Swapping side chains on a minibinder for a DUF1249 protein

The target is a DUF1249 domain-containing protein from Gammaproteobacteria.

Target sequence: MDLANPKTLLRLGRPESFSGLMNLVDENYQRFQRLAPDYPLPFDTAVSRSESDFDLYLTVLERCRYTTTVHLTYRFSAGENTWRADPDVTLRLYHDAGVAEVVDSCRSRCDFLQDIDPQVGGWLQRQHARNLMVYKWLGYLLQHGHGFAMAARPRT

Starting minibinder sequence: MSEFDPELTPAARREIIRIGDEFLAQGPTRDELEEFLEDFAEENANNRALIYSLGKYVMRRFRQQ

A model of the two together, with the target as the first chain:
């Protein structure tokens, strides 16, 4: 699904509308489930390798009764034994609602967007933009054969 | 790190059903649905679980009418 396509945007509702955001977070949950289909996730950390993309790192940050929070990133060397995580995304999965949203983390922030003042209407616009970026990125990851399924992963 | 924002209590879940059912009983249009949900999200911006759970419930029920 190409979100630059006007027909796709019409199907997702108005740009920056509540229904548009709901469609994105619904789709992000489904895309994440395709990427990591086992529930509860059977690992605390995992690496997905692809012949056509960078190594993808997943870390489970928090496990609650109805939510899971994960960190998903590439890692690039930034010199002197340091790492640049980019994109560097924290997702909160709401299993009872079947949605996944981008959240802030003290570990990193999405460099794709600046923080927007959370005034009336401001958080909706900010969340729409952040979750649209993740929607595109998860689609790219799936297209490049990334995955964390235990049954499909090669044994070490 | 904090679990307080991600989880709904059983009381909050009952409140979602009450609020959603009351709104839907009015026979709203699609535009009225959007306005209602946006207003709710603005009033509850710091409780994402509440916003998404209400939105999911109400949007699902609206489509079933």
């Amino acid at each position: 699904m190409d979100l630059a396509n006007p027909k796709t945007l019409l199907r997702l509702g108005r740009p920056e509308s509540f229904s548009g955001l709901m469609n994105l977070v619904d789709e992000n949950y489904q895309r994440f489930q395709r990427l990591a289909p086992d529930y509860p996730l059977p690992f605390d950390t995992a690496v997905s390798r692809s012949e056509s993309d960078f190594d993808l790192y997943l870390t489970v940050l928090e496990r609650c009764r109805y939510t899971t929070t994960v960190h998903l990133t590439y890692r690039f060397s930034a010199g002197e034994n340091t790492w640049r995580a980019d994109p560097d995304v924290t997702l909160r999965l709401y299993h009872d609602a079947g949605v996944a949203e981008v959240v802030d983390s003290c570990r990193s922030r999405c460099d794709f967007l600046q923080d927007i003042d959370p005034q009336v209407g401001g958080w909706l616009q900010r969340q729409h933009a952040r979750n649209l970026m993740v929607y595109k990125w998860l689609g790219y990851l799936l297209q490049h054969g990334h995955g964390f399924a235990m049954a499909a992963r090669p044994r070490t | 790190m904090s679990e307080f924002d991600p989880e709904l209590t059983p009381a909050a879940r009952r409140e979602i059903i009450r609020i959603g059912d009351e709104f839907l009983a009015q026979g709203p249009t699609r535009d009225e649905l959007e306005e209602f949900l946006e207003d709710f999200a603005e009033e509850n911006a710091n409780n994402r679980a509440l916003i998404y759970s209400l939105g999911k419930y109400v949007m699902r029920r609206f489509r079933q009418q």

All structures here are computer models, so read every effect on binding as a prediction, not a measurement.

The first trial is R48S, in the binder's third helix. With this swap, predicted binding appears enhanced. Arg48 lies against the target's Glu101 and Trp123 and forms a salt bridge with the glutamate, whereas the much smaller serine keeps just a hydrogen bond to Glu101. Meanwhile, the binder's Tyr52 gains contact with Trp123 and a hydrogen bond to the target's Gln127, and the binder's Glu42 bonds to the Trp123 backbone. The long arginine may have been keeping its neighbors from settling. R48S is carried into the parent, the best design so far, on which each new swap is made.

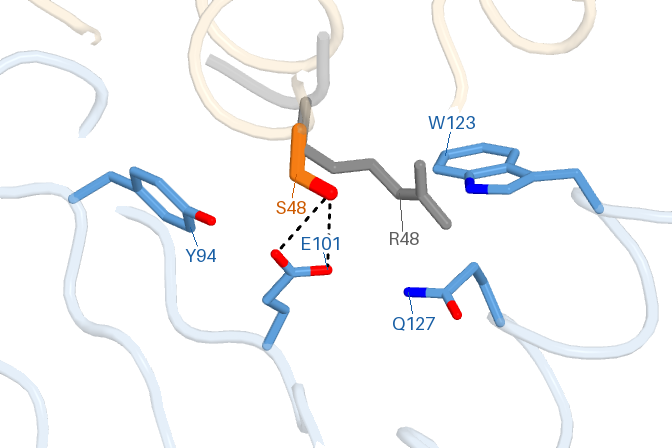
R48S is shown near Tyr94, Glu101, Trp123 and Gln127, with the old side chain gray, the new one orange and the target's residues blue. Each close-up shows one of several predicted models, with close polar atoms joined by dashes; a bond that most other predictions lack is treated as absent in the text.

Next comes I51M, also in the third helix, which is predicted to hurt binding severely. Both isoleucine and methionine touch the target's Phe18 and Trp123, but with methionine the binder's Glu42 and Tyr52 lose their new links to Trp123. A compact, branched side chain probably fits these aromatic rings in a way that a longer, flexible one cannot. The parent keeps Ile51.

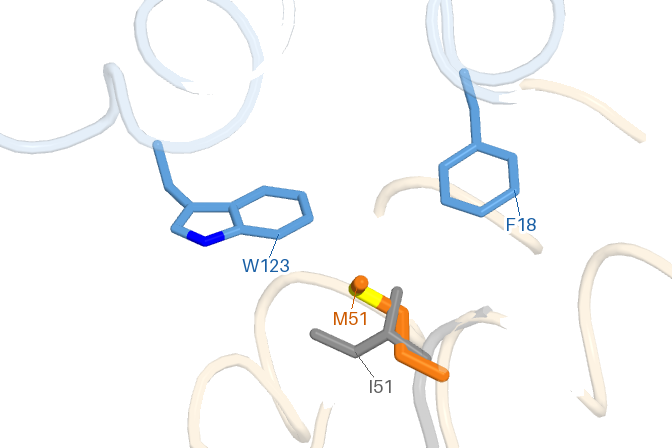
I51M is shown with the target's Phe18 and Trp123.

One turn along, G55A leaves the modelled binder about as sticky toward the target as before. Gly55 only grazes the target's Phe18 and Met22, and alanine's methyl group rests against both. Elsewhere, the binder's Glu34 gains contact with Phe18, while its Met59 loses that ring and its Ala45 loses Trp123. The gains and losses seem to cancel, and glycine stays.

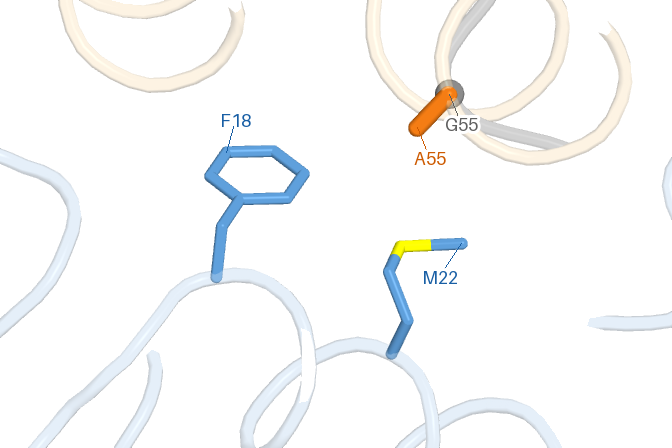
G55A is shown with the target's Phe18 and Met22.

When A45S is introduced in the loop between the binder's second and third helices, the predicted verdict is improvement. Serine lies against the target's Trp123, as alanine does, and the binder's backbone here now hydrogen-bonds to that residue too. A small polar side chain may help the loop adopt a suitable shape, evidently outweighing a lost hydrogen bond between the binder's Arg30 and the target's Ser19. The parent now carries R48S and A45S.

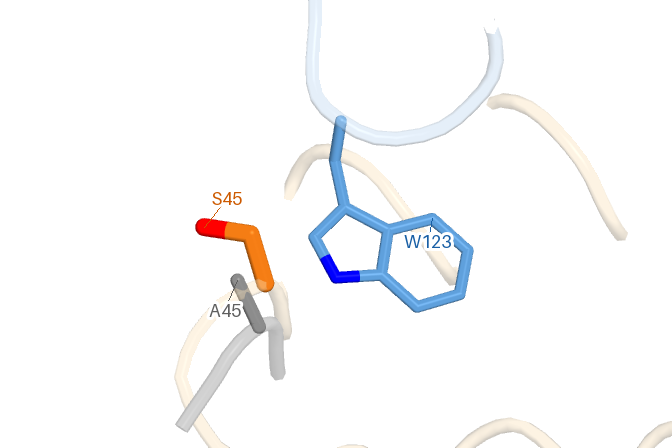
A45S is shown with the target's Trp123.

Relative to this parent, Y52M weakens the computed association. From the third helix, Tyr52 touches the target's Met22, Val25, Tyr94, Val99, Glu101 and Trp123, and hydrogen-bonds to Glu101 and Gln127. Methionine, with neither ring nor hydroxyl, retains only Met22 and Trp123. The binder also shifts, picking up contacts elsewhere but losing others, including the salt bridge from its Arg13 to the target's Asp96. Hydrophobic character alone seems insufficient here, and Tyr52 is kept.

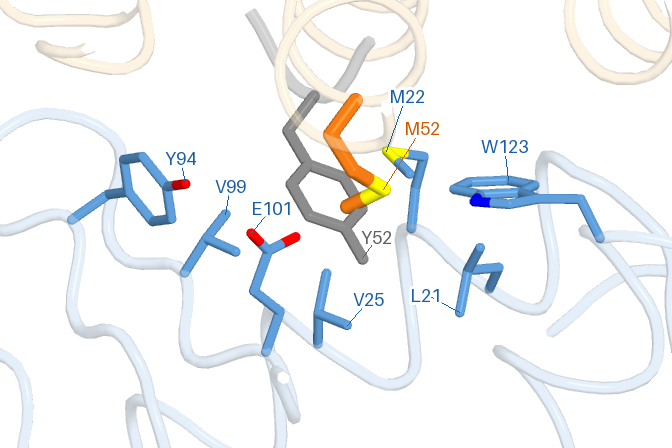
Y52M is shown with the target's Leu21, Met22, Val25, Tyr94, Val99, Glu101 and Trp123.

With L37Y in the second helix, predicted binding appears greatly diminished. Tyrosine meets the target's Phe18 just as leucine does, but the surroundings rearrange. The binder's Ala41, Glu42 and Met59 lose touch with Phe18, Trp123 and Met22 respectively, while its Glu34 gains Phe18 and its Tyr52 gains the target's Leu21. The larger ring probably fits poorly in a space that suits leucine. The swap is dropped.

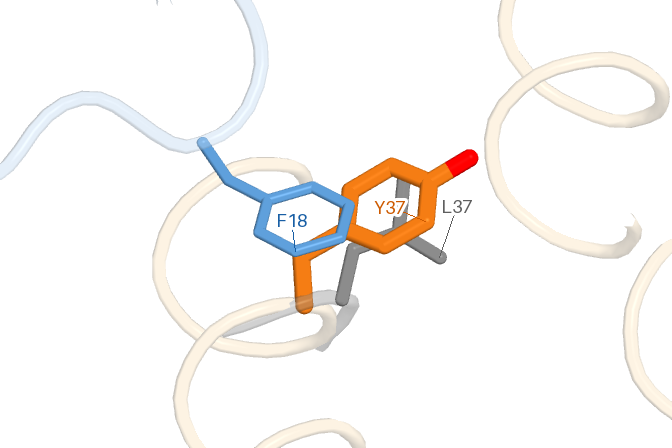
L37Y is shown with the target's Phe18.

The next trial tests A49S, in the third helix, and the model finds that it hurts binding. Either side chain sits against the target's Tyr94, but serine's hydroxyl finds no hydrogen bond on the target, and the binder's Ala41 loses contact with Phe18. Adding polarity without a partner may be the cost. The parent is unchanged.

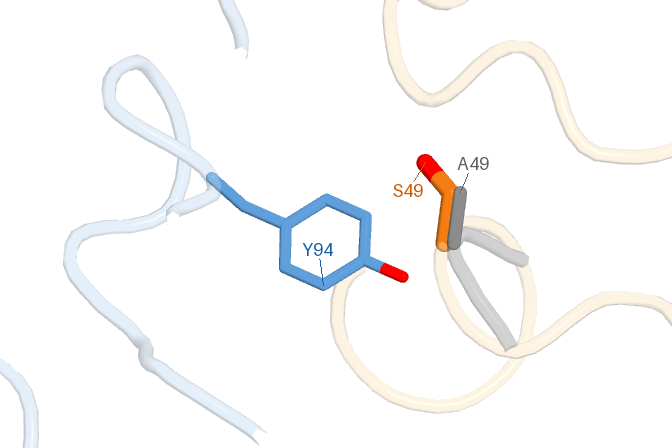
A49S is shown with the target's Tyr94.

D5W, in the loop near the binder's N-terminus, makes the binder less sticky in the prediction. Asp5 brushes the target's Cys64 and Tyr66, whereas tryptophan makes no lasting contact with the target, and the binder's Tyr52 loses Tyr94. A large hydrophobic group presumably offers little without a surface to settle on. Asp5 remains.

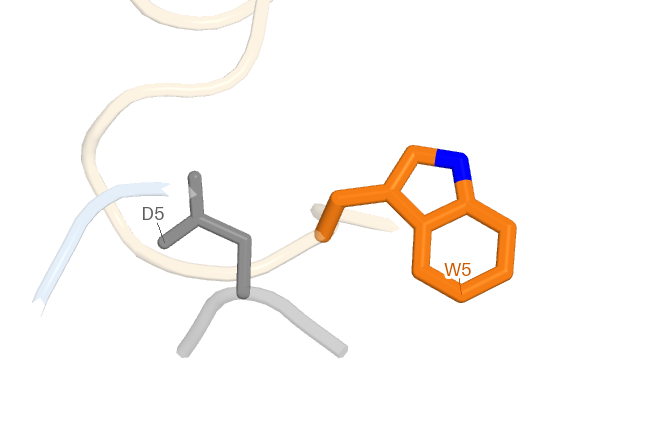
D5W is shown with the old binder laid onto the new pose, and no target residue is close enough to be drawn.

For I51L, the computed verdict is severe impairment. Leucine still reaches the target's Phe18 and Trp123, yet the binder's Tyr52 loses its contact with Trp123, as it does with I51M. Leucine and isoleucine have the same atoms but branch at different points, so this position appears to depend on exact shape, perhaps on branching close to the backbone. Ile51 stays.

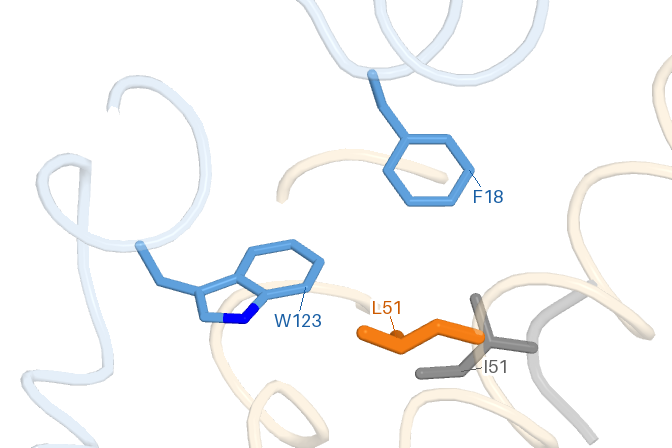
I51L is shown with the target's Phe18 and Trp123.

Compared with the parent, A49M weakens the predicted association. Methionine touches the target's Tyr94, as alanine already does, and no other contact changes. The contacts do not explain the decline, though they show that the extra length brings no new partner. The swap is not kept.

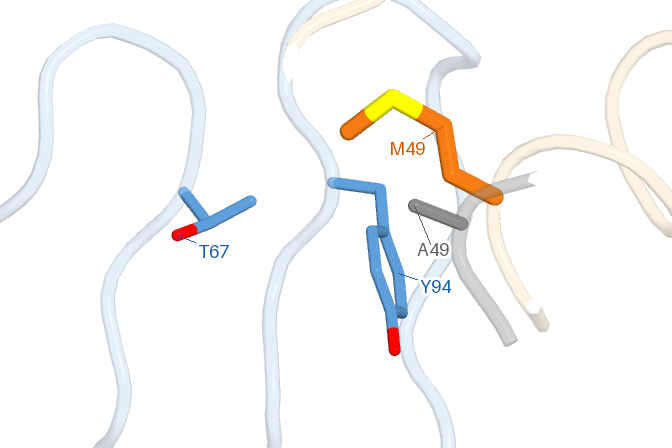
A49M is shown with the target's Thr67 and Tyr94.

In the presence of E42Q, in the second helix, modelled binding appears diminished. Glu42 lies against the target's Gly122 and Trp123 and hydrogen-bonds to the Trp123 backbone. Glutamine is nearly the same size but holds no steady contact. A charged carboxylate is a stronger hydrogen-bond acceptor than a neutral amide, which may be what holds this side chain in place. The parent retains Glu42.

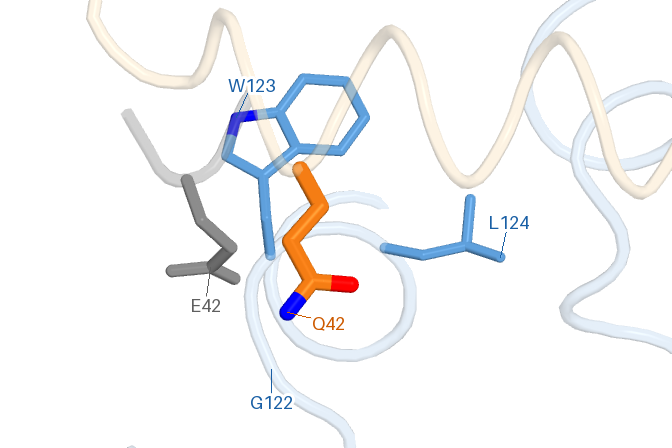
E42Q is shown with the target's Gly122, Trp123 and Leu124.

The following trial evaluates Y52Q, which is predicted to hurt binding badly. The model cannot place this binder on the target with confidence, so there are no reliable new contacts to compare with tyrosine's. Glutamine offers polar groups without a ring, and methionine offered nonpolar surface without a hydroxyl. Together, the results suggest that the site wants tyrosine's combination of the two, and it stays.

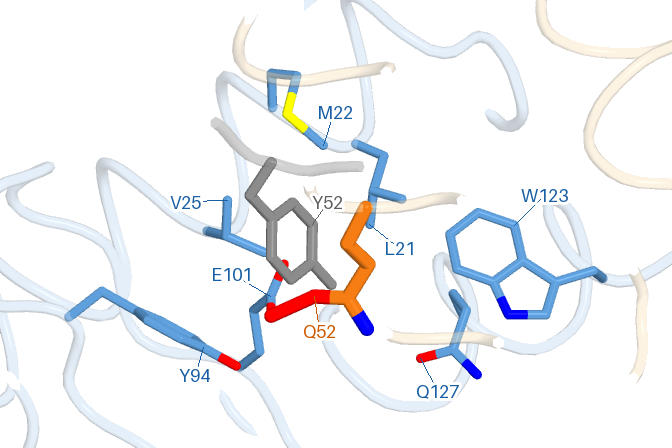
Y52Q is shown with the target's Leu21, Met22, Val25, Tyr94, Glu101, Trp123 and Gln127.

K56Q, in the third helix, renders the binder neither more nor less sticky in the model. Glutamine gives up lysine's salt bridge with the target's Asp26 and its nonpolar contact with Ala97, but still touches Met22 and hydrogen-bonds to the Ala97 backbone. Elsewhere, the binder's Tyr52 gains Leu21, while its Ala41 loses Phe18 and its Glu42 no longer rests against Trp123. The salt bridge appears dispensable, but with no net gain the parent keeps Lys56.

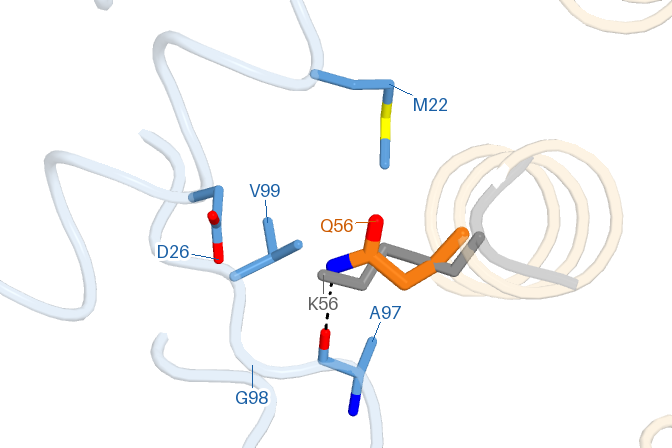
K56Q is shown with the target's Met22, Asp26, Ala97, Gly98 and Val99.

If A49H is introduced, the expected result is improved binding. Histidine preserves alanine's contact with the target's Tyr94 and also reaches Asp96, touching it and forming a hydrogen bond. The binder's Glu42 loses its nonpolar contact with Trp123. Histidine probably succeeds by combining reach with a polar group, where serine is too short and methionine has no suitable donor. A49H joins R48S and A45S in the parent.

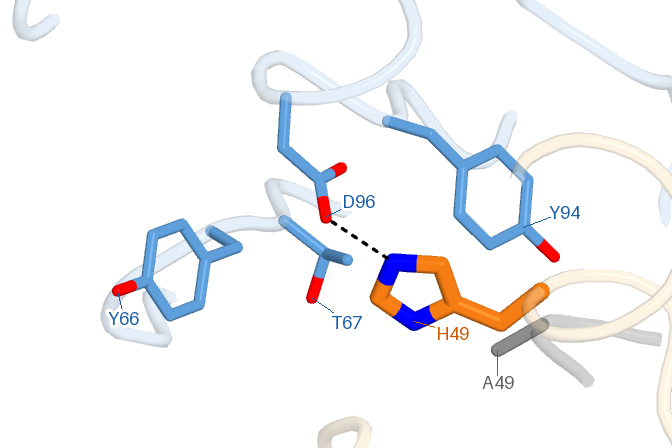
A49H is shown with the target's Tyr66, Thr67, Tyr94 and Asp96.

Against the updated parent, E7D does not appreciably alter the predicted association. From the binder's N-terminal loop, Glu7 lies along the target's Cys64, Arg65 and Tyr66 and hydrogen-bonds to the backbone of the latter two. The shorter aspartate keeps all of this and adds bonds to the backbone and side chain of the target's Thr67. Extra hydrogen bonds need not pay off, perhaps because they only replace bonds to water. Glu7 is retained.

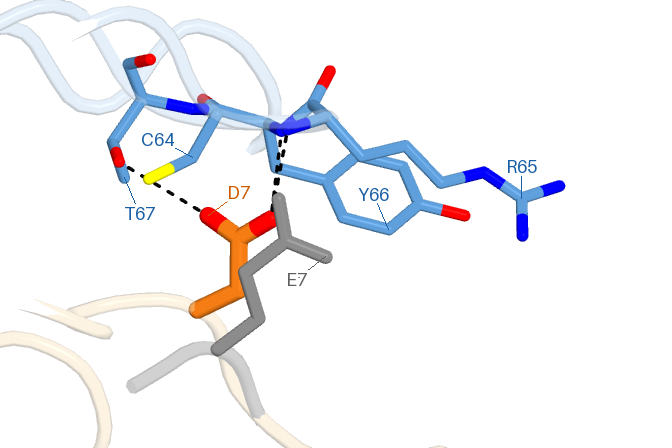
E7D is shown with the target's Cys64, Arg65, Tyr66 and Thr67.

With E35Q, in the second helix, computed binding appears essentially unaffected. Glu35 forms salt bridges with the target's Lys7 and Arg11, while glutamine has no persistent contact. Charge pairs between flexible side chains often contribute little when water can reach them, which may be the case here. The parent stays as it is.

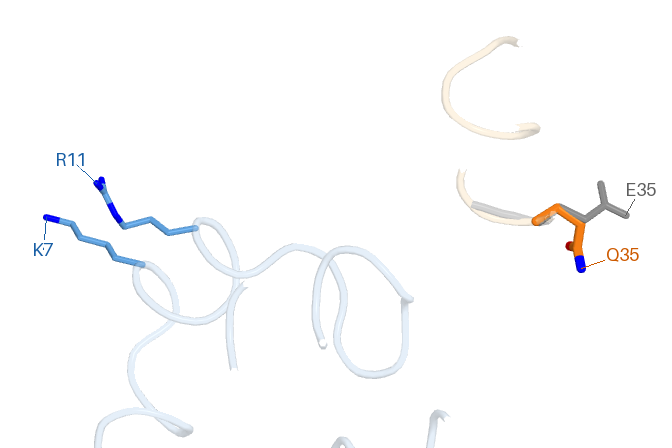
E35Q is shown with the target's Lys7 and Arg11.

Another trial examines E42P, which hurts predicted binding. Proline cannot reproduce glutamate's hydrogen bond to the backbone of the target's Trp123 and only skims that residue. The binder's Tyr52 also loses its contact with Trp123 and its bond to Gln127. Proline may distort the helix, but the loss it shares with E42Q is the carboxylate's bond to the target backbone. Glu42 is kept.

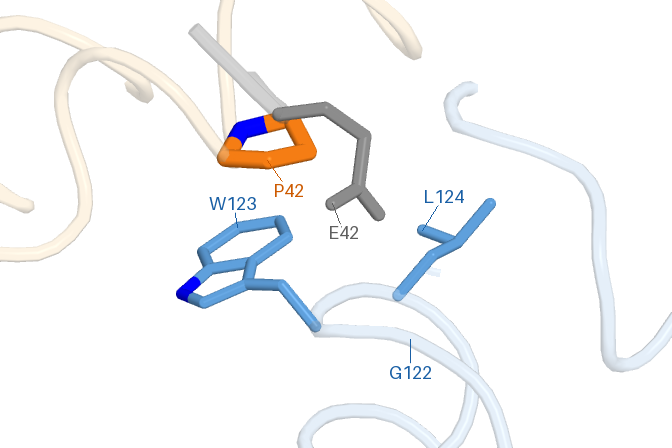
E42P is shown with the target's Gly122, Trp123 and Leu124.

L37I makes the modelled binder far less sticky toward the target. Isoleucine touches the target's Phe18 as leucine does, and nothing else changes among the contacts, so they do not account for the size of the drop. Taken with L37Y, the result suggests a close fit to leucine's shape. Leu37 stays.

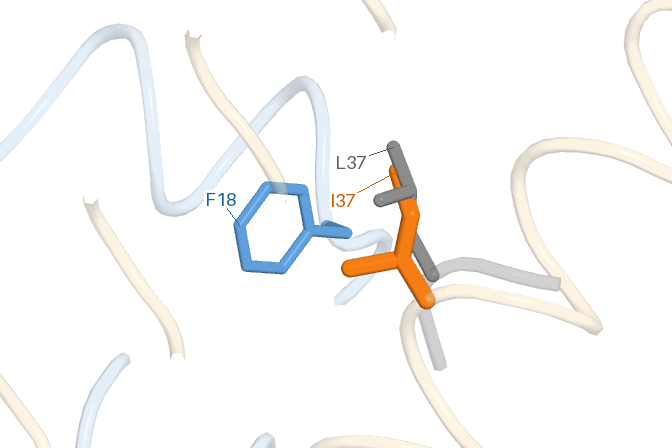
L37I is shown with the target's Phe18.

The best design overall carries A45S, R48S and A49H. It is predicted to bind far better than the starting design, and its interface is modelled with confidence.

Final sequence: MSEFDPELTPAARREIIRIGDEFLAQGPTRDELEEFLEDFAEENSNNSHLIYSLGKYVMRRFRQQ

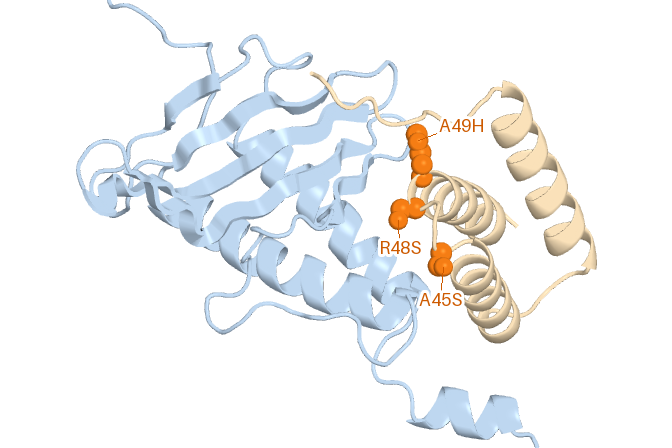
The whole final complex is shown with the target pale blue, the binder pale orange and the side chains that differ from the start as orange spheres.

The predictions favor a binder that fits closely around the target's Phe18 and Trp123. That means leucine at binder position 37, against Phe18, and isoleucine at 51, against both rings, with even their isomers best avoided. Position 52 calls for tyrosine, whose ring meets the target's Met22, Val25, Tyr94 and Val99 and whose hydroxyl can bond to Glu101 and Gln127.

Around this center, the models prefer well-placed polar residues on the binder: glutamate at 42 for the Trp123 backbone, serine at 45 beside Trp123, serine instead of arginine at 48 by Glu101, and histidine at 49 to span Tyr94 and Asp96. There is more latitude at binder positions 7, 35, 55 and 56, where the swaps tried leave predicted binding about the same, even when salt bridges disappear. The predictions argue against bulk that finds no new partner, as with Trp5 or Met49, a hydroxyl with nothing on the target to bond to, as with Ser49, and swaps that loosen the binder's hold on Trp123 through Glu42 and Tyr52.